An aspartate stands on one helix of the target, just ahead of a run of alanines and a methionine. The protein is an antibiotic biosynthesis monooxygenase from Streptomyces, and the binder is a nanobody, numbered sequentially along its chain. Every structure and outcome here is a computed prediction, with no binding measured.

Target sequence: MKVRDGCAEAFERTWRDAAAMTSDYPGALAQTMLRSPDDPLRYTITADWDSRENLAKYQLSEDRKALSATLDQLRESATKSLLDVVAHIGSSTASTTKGTVGT

Starting nanobody: QVQLVETGGGSVQAGDSLTLSCAASERISSFRIMGWYRQVPGKEREPVAALIGGGGHINYADSVEGRFTISRDNAKNTMYLRMSSLKPEDTAVYYCAALARGSGGRYRFYWGQGTQVTVSS

The two are predicted to dock like this:
Amino acid sequence: MKVRDGCAEAFERTWRDAAAMTSDYPGALAQTMLRSPDDPLRYTITADWDSRENLAKYQLSEDRKALSATLDQLRESATKSLLDVVAHIGSSTASTTKGTVGT
Amino acid sequence: QVQLVETGGGSVQAGDSLTLSCAASERISSFRIMGWYRQVPGKEREPVAALIGGGGHINYADSVEGRFTISRDNAKNTMYLRMSSLKPEDTAVYYCAALARGSGGRYRFYWGQGTQVTVSS
Repeated sequence: MKVRDGCAEAFERTWRDAAAMTSDYPGALAQTMLRSPDDPLRYTITADWDSRENLAKYQLSEDRKALSATLDQLRESATKSLLDVVAHIGSSTASTTKGTVGT
Repeated sequence: QVQLVETGGGSVQAGDSLTLSCAASERISSFRIMGWYRQVPGKEREPVAALIGGGGHINYADSVEGRFTISRDNAKNTMYLRMSSLKPEDTAVYYCAALARGSGGRYRFYWGQGTQVTVSS
């Protein structure tokens, strides 16, 4: 997605606050916000859910609709994809502090 | 629970002005997002204007930019939408909404009951 010029701080703050709300929904496993090093207004958000059913329940909620409408005012464009997880490989040595420092 | 109450709706003619008010039961300076949405029957609610980033950023829908002004008065716990140069296309139910911390300590969206704005040509 492409964030509007001057909206990056507001976009990140809004998403962080909403991520706490989203993480309380049944089946929400993880969420990640990434920013392109080559374009500071280009972001990628990933969200991991335990099932398509639980994702669909969240997607129909008034909370998600309101959040999406608010984020749309801060972004120029967004694309969405539904992907099945084929493999996930993590490191068991990352500390919470080091593992949460974003790039 | 955060409670939001809209006032100031009514019927006006095209070109007129109206100001909507949204009174909150909690300190609005603690809200992450506070704004106005509107809904035409049979359609989804659409965003109109928002105070974002603790009020440091204001965003308007393209259709209202330059005609509507959002503001707040923290001492009165009230947000305002001043609507000028109103058009028949602005006819809708206007809702105030906020992303705020609820009684469980989690952020949720809270909504007012809505106020009707009708603009005749």

That aspartate is target D17, initially paired with binder R32. Each variant changes the nanobody and is compared with the baseline, the best design so far.

The first variant, R to L at position 32 with R to V at position 108, is modelled as a much weaker binder. R32 in CDR1 loses its salt bridge, while R108 in CDR3 only grazed the target. No reliable pose emerges, and neither change can be singled out.

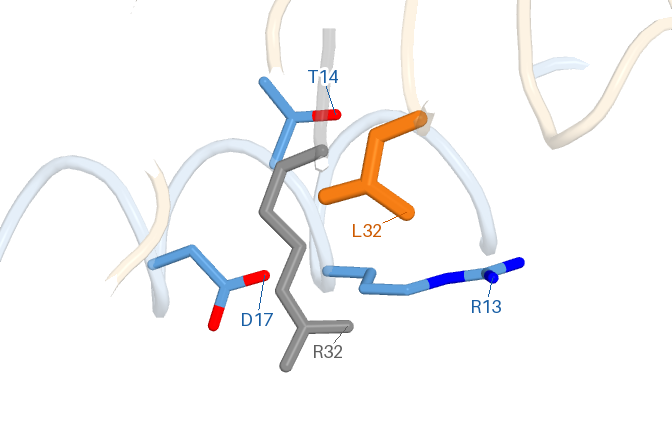
R to L at position 32 near target R13, T14 and D17, with the old side chain gray, the new one orange and target residues blue. These views use one predicted model apiece and draw its polar contacts as dashes; the text counts only contacts that most of the models share.

Given G to L at position 53, the variant is expected to fall short of the baseline. This CDR2 glycine lies beside target R13. Leucine yields no dependable pose, perhaps for lack of room.

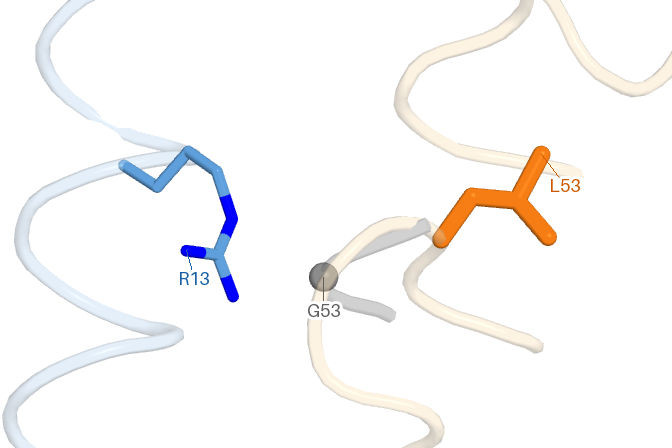
G to L at position 53, beside target R13.

With R to Y at position 108, the binder is predicted to underperform the baseline. The arginine merely brushes target M21, D24 and D63, contacts too faint to explain why tyrosine leaves the pose uncertain.

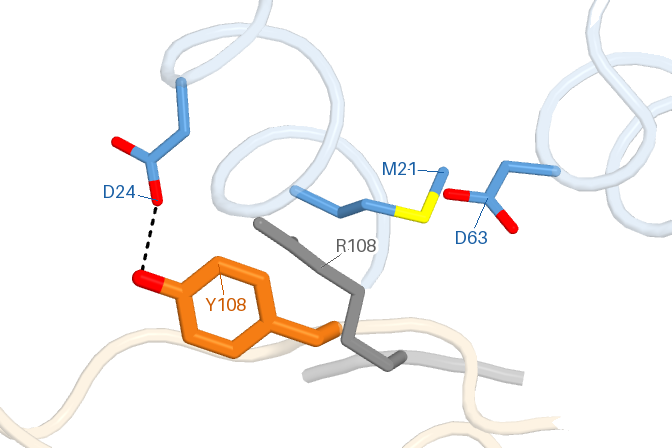
R to Y at position 108, near target M21, D24 and D63.

For I to L at position 33 and Y to F at position 107, predicted affinity stays about level. L33 loosens the hold on target T14 and T70, while F107 gains contact with target A20. These effects may offset each other.

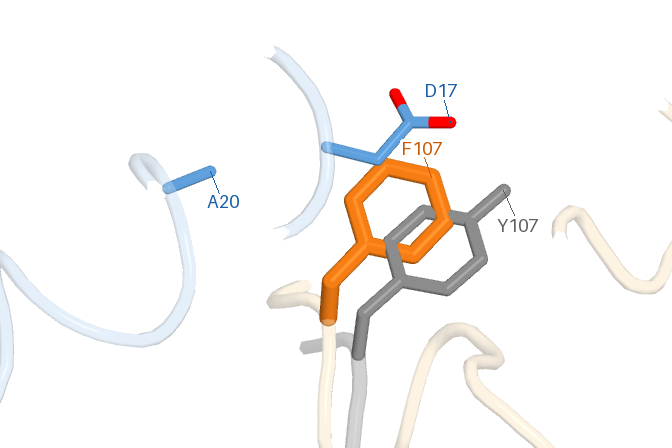
Y to F at position 107, near target D17 and A20.

The variant with R to H at position 32 and N to T at position 59 is seemingly no different in the model. Histidine gives up the salt bridge but lies against target R13, T14 and D17, hydrogen bonding to the T14 backbone. Like asparagine, T59 hydrogen bonds to target Q73. The salt bridge looks replaceable.

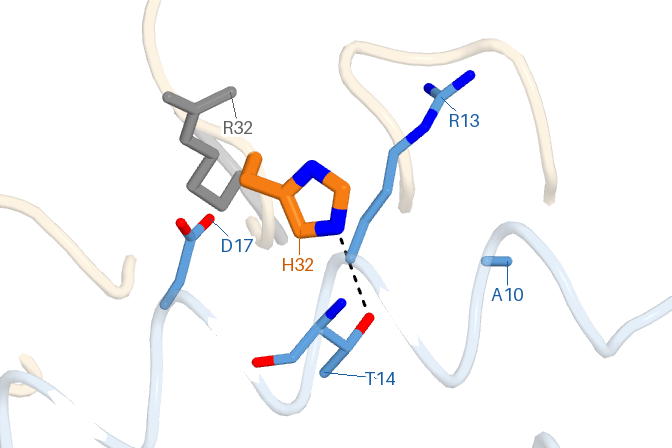
R to H at position 32, near target A10, R13, T14 and D17.

Given I to R at position 33 and G to Q at position 53, binding is expected to fall far below the baseline. No convincing pose remains. Arginine puts a long, charged chain where isoleucine met target T14 and T70, and glutamine may crowd target R13.

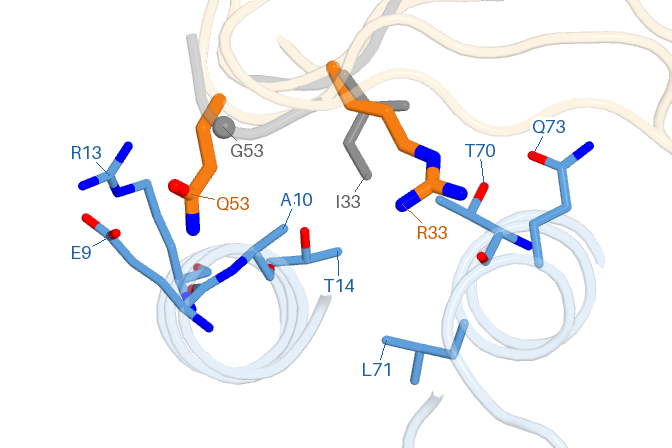
I to R at position 33 and G to Q at position 53, overlaid on the earlier pose near target R13, T14 and T70.

With R to H at position 108 and F to M at position 109, the modelled binder roughly matches the baseline. H108 makes no lasting contact. M109 touches target D63 and L67, where phenylalanine covered M21, A66 and L67. The pose shifts, which may compensate.

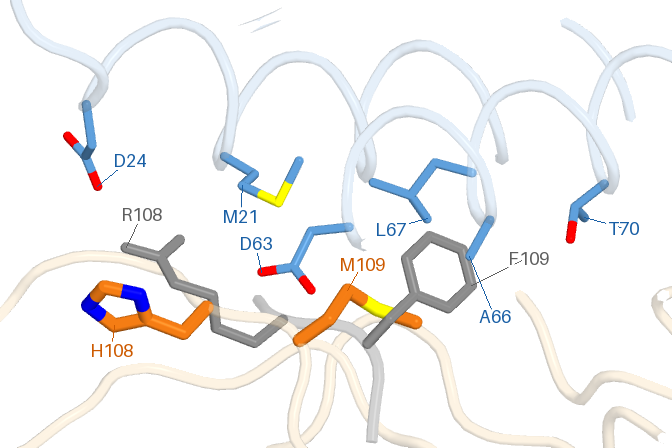
R to H at position 108 and F to M at position 109, near target M21, D63 and L67.

For R to T at position 32, predicted affinity improves. Threonine replaces the salt bridge with a hydrogen bond to target D17 and also rests against T14. Binder Y107 gains its own hydrogen bond to D17, so the shorter side chain may let its neighbours settle closer. This becomes the baseline.

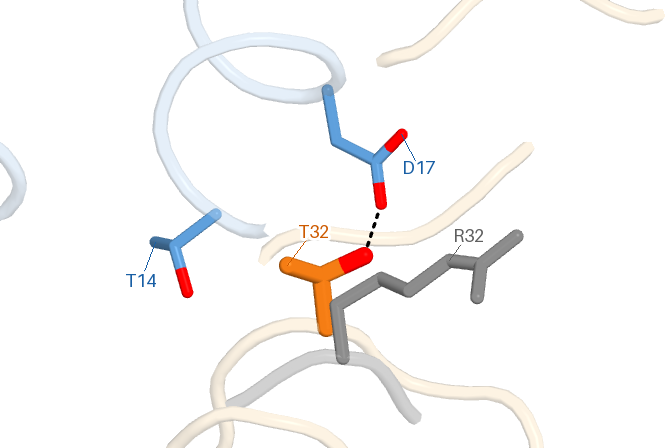
R to T at position 32, near target T14 and D17.

The variant with I to L at position 52 and H to F at position 57 is modelled as a much stronger binder. L52 keeps only target L74 of isoleucine's partners, T14, T70 and L74. Histidine touched target C7, A10 and L74, whereas F57 lies across E9, A10 and R13, plausibly covering their nonpolar carbons. Binder D62 gains a salt bridge to target R4, although T32 loses its hydrogen bond. The two changes share the credit and are carried forward.

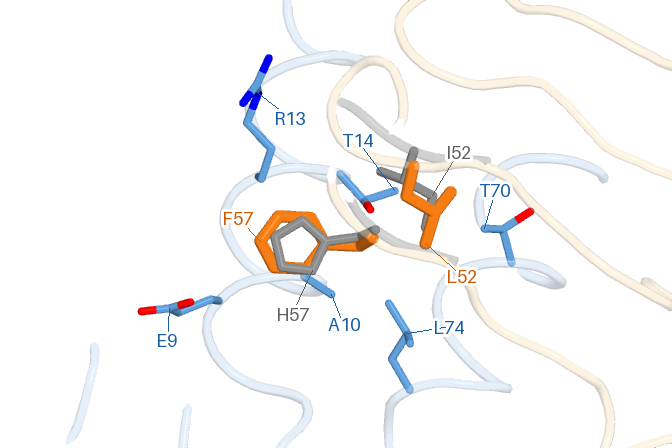
I to L at position 52 and H to F at position 57, with the old binder overlaid on the new pose near target E9, A10, R13 and L74.

Given N to Y at position 59 and Y to M at position 107, the variant is expected to fall well short of the baseline. Position 59 moves from target L74 to Q73, and binder F57 loses target E9. M107 retains target A20 and M21 and adds D17, so the bulk at 59 is a suspect, though untested alone.

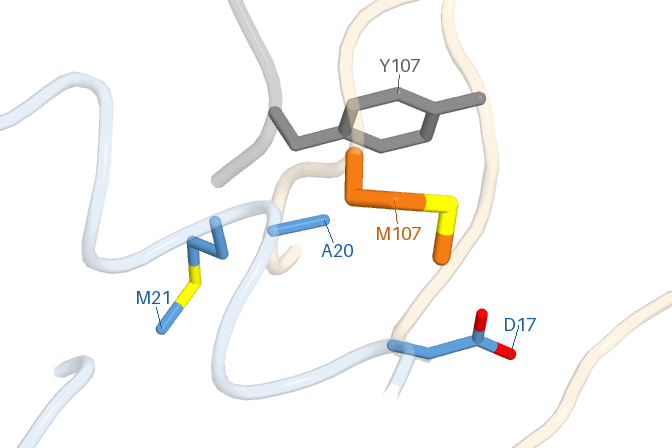
Y to M at position 107, near target D17, A20 and M21.

With L to Y at position 52, the binder is predicted to underperform badly. Tyrosine keeps target L74 and adds a hydrogen bond to the T70 backbone, but binder F57 loses target E9 and R13. The larger ring apparently gains locally at its neighbour's expense.

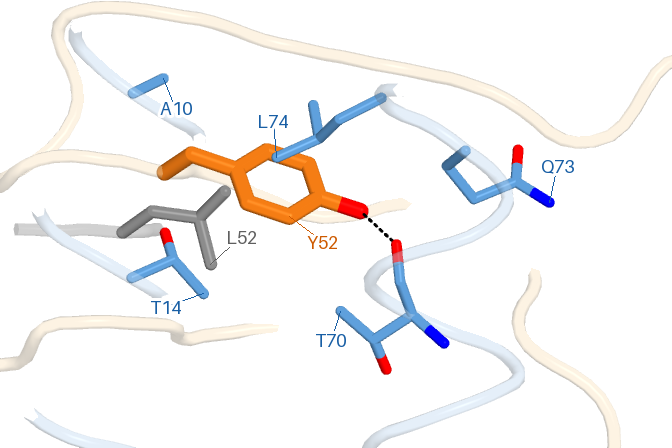
L to Y at position 52, near target T70 and L74.

For F to I at position 109, predicted affinity declines sharply. Isoleucine still touches target M21, D63 and L67, but loses A66 and the backbone hydrogen bond to D63. Since methionine was tolerated in an earlier pair, the short, branched shape may be the trouble.

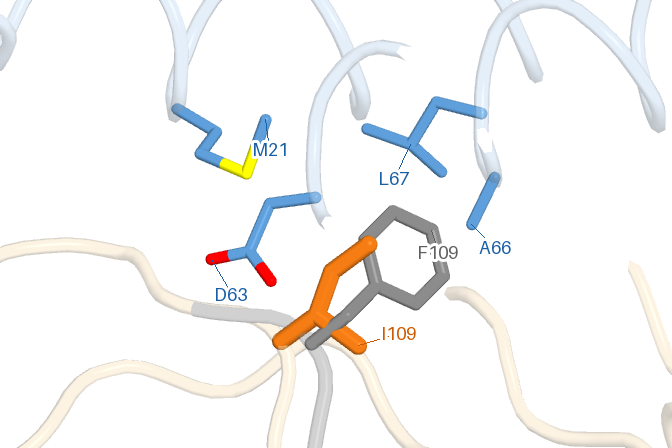
F to I at position 109, near target M21, D63, A66 and L67.

The variant with I to Y at position 33 and Y to W at position 107 is seemingly a far weaker binder in the model. I33 rested on target T14 and D17, and Y107 on A20 and M21. Both grow, and no trustworthy pose is found, possibly through crowding along this helix.

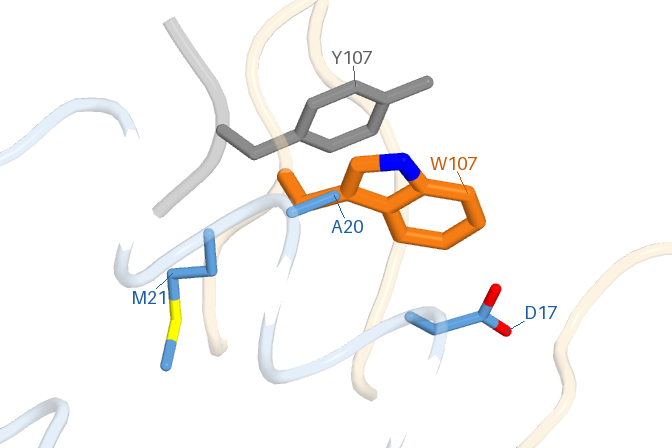
Y to W at position 107, near target D17, A20 and M21.

Given T to R at position 32 and G to R at position 56, the variant is expected to surpass the baseline. R32 now hydrogen bonds to the backbone of target D17. Where glycine made no stable contact, R56 forms a salt bridge with target E9, despite the like charge of R13 nearby. Binder G53 gains a backbone hydrogen bond to target R13. Threonine beat arginine at 32 earlier, which hints at a role for R56 without isolating it. Both changes enter the baseline.

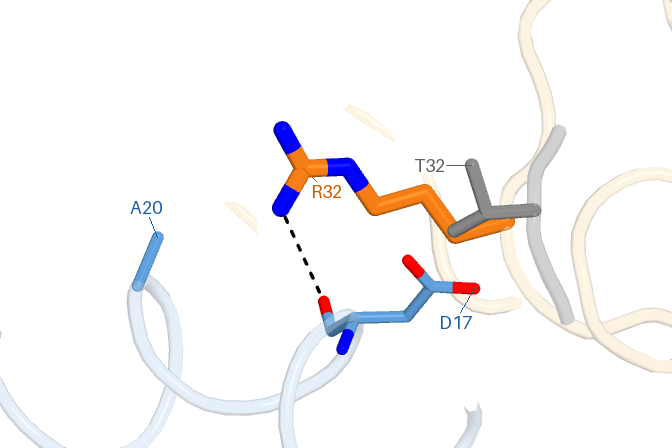
T to R at position 32, near target D17 and A20.

With F to S at position 57 and N to F at position 59, the modelled binder falls far behind the baseline. Serine scarcely reaches the target A10 and R13 that the ring covered, and binder R56 loses its salt bridge. F59 trades target L74 for Q73. Either change could be costly.

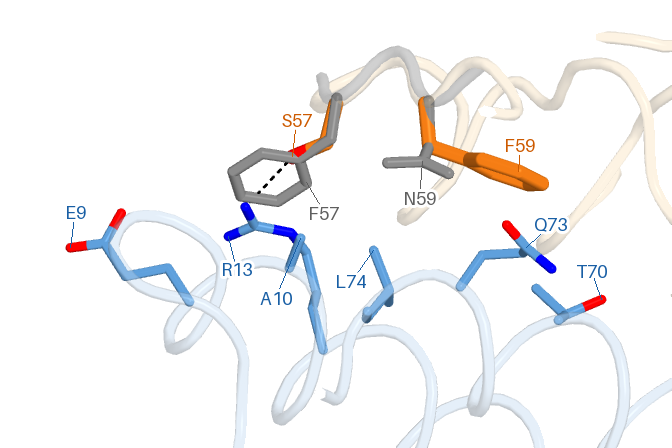
F to S at position 57 and N to F at position 59, near target A10, R13, Q73 and L74.

For G to T at position 53 and G to F at position 54, predicted affinity drops steeply. T53 hydrogen bonds to target D17 but forfeits the backbone bond to R13, while F54 hardly meets the target. This loop may need the compactness or flexibility of glycine.

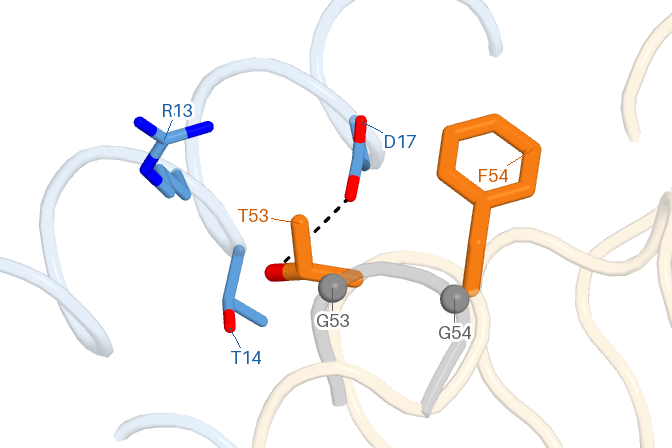
G to T at position 53 and G to F at position 54, near target R13, T14 and D17.

The variant with N to D at position 59 and L to D at position 99 is modelled as a much weaker binder, with no settled pose. N59 lay against target L74, and L99 against A18 and M21. Charged carboxylates probably suit these nonpolar surfaces poorly.

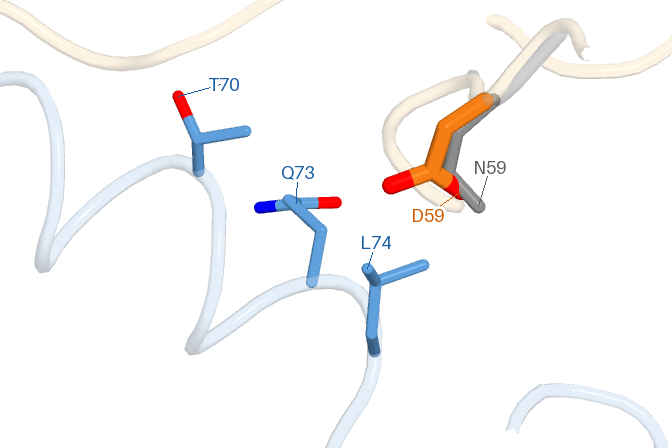
N to D at position 59, overlaid on the earlier pose near target T70, Q73 and L74.

Given R to P at position 32 and N to T at position 59, the variant is expected to roughly equal the baseline, which stays. Proline touches target D17 without a hydrogen bond, and T59 moves from target L74 to Q73. Binder A61 adds a backbone hydrogen bond to Q73, perhaps making up the difference.

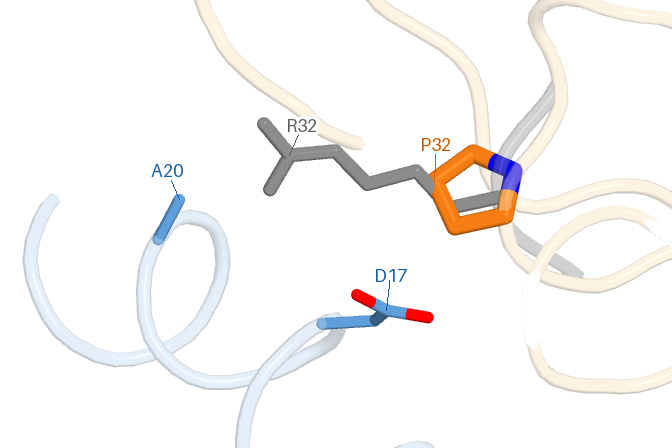
R to P at position 32, near target D17 and A20.

With L to K at position 52, the binder is predicted to underperform the baseline by a wide margin. A charged amine replaces the leucine that met target L74, and the pose becomes unreliable, plausibly because burying that charge is costly.

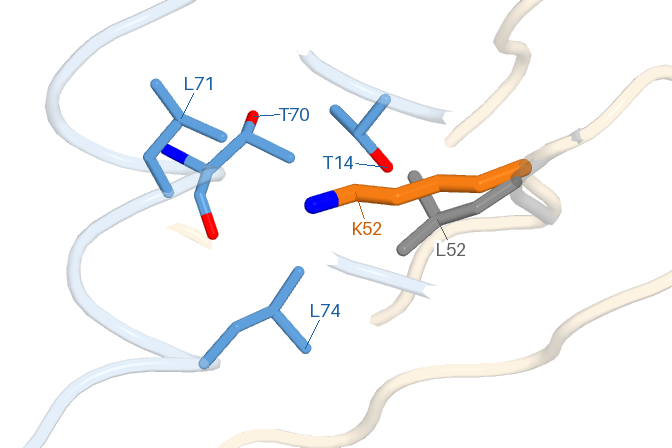
L to K at position 52, overlaid on the earlier pose near target T70 and L74.

The best design overall therefore carries L52, R56 and F57, with position 32 back at arginine. Its interface is modelled with confidence, and it is predicted to bind far better than the start.

Final nanobody: QVQLVETGGGSVQAGDSLTLSCAASERISSFRIMGWYRQVPGKEREPVAALLGGGRFINYADSVEGRFTISRDNAKNTMYLRMSSLKPEDTAVYYCAALARGSGGRYRFYWGQGTQVTVSS

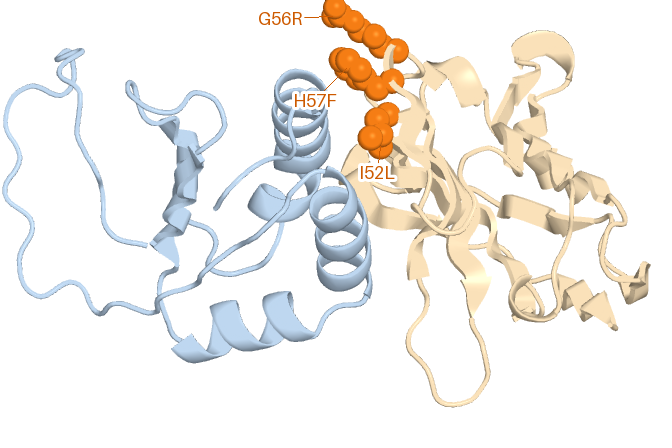
The final complex, with the target pale blue, the binder pale orange and side chains that differ from the start as orange spheres.

For this target, the predictions favor a carefully shaped CDR2: a medium aliphatic side chain at 52 against target L74, glycine at 53 beside R13, arginine at 56 facing E9, and phenylalanine at 57 across E9, A10 and R13. The changes to 52, 56 and 57 all arrive in pairs, so their separate worth is uncertain. Position 59 suits a small, neutral polar residue, while 32 tolerates several side chains against target D17.

In CDR3, the models favor L99, Y107 and F109 around target M21, with F109 also reaching the helix bearing A66 and L67. Framework Y37, P47 and W111 meet that helix too, and binder D62 pairs with target R4. The predictions argue against bulk or charge at 52, side chains at 53, isoleucine at 109 and tyrosine at 108. Less certainly, they discourage large residues at 33 and 59 and acids at 59 and 99.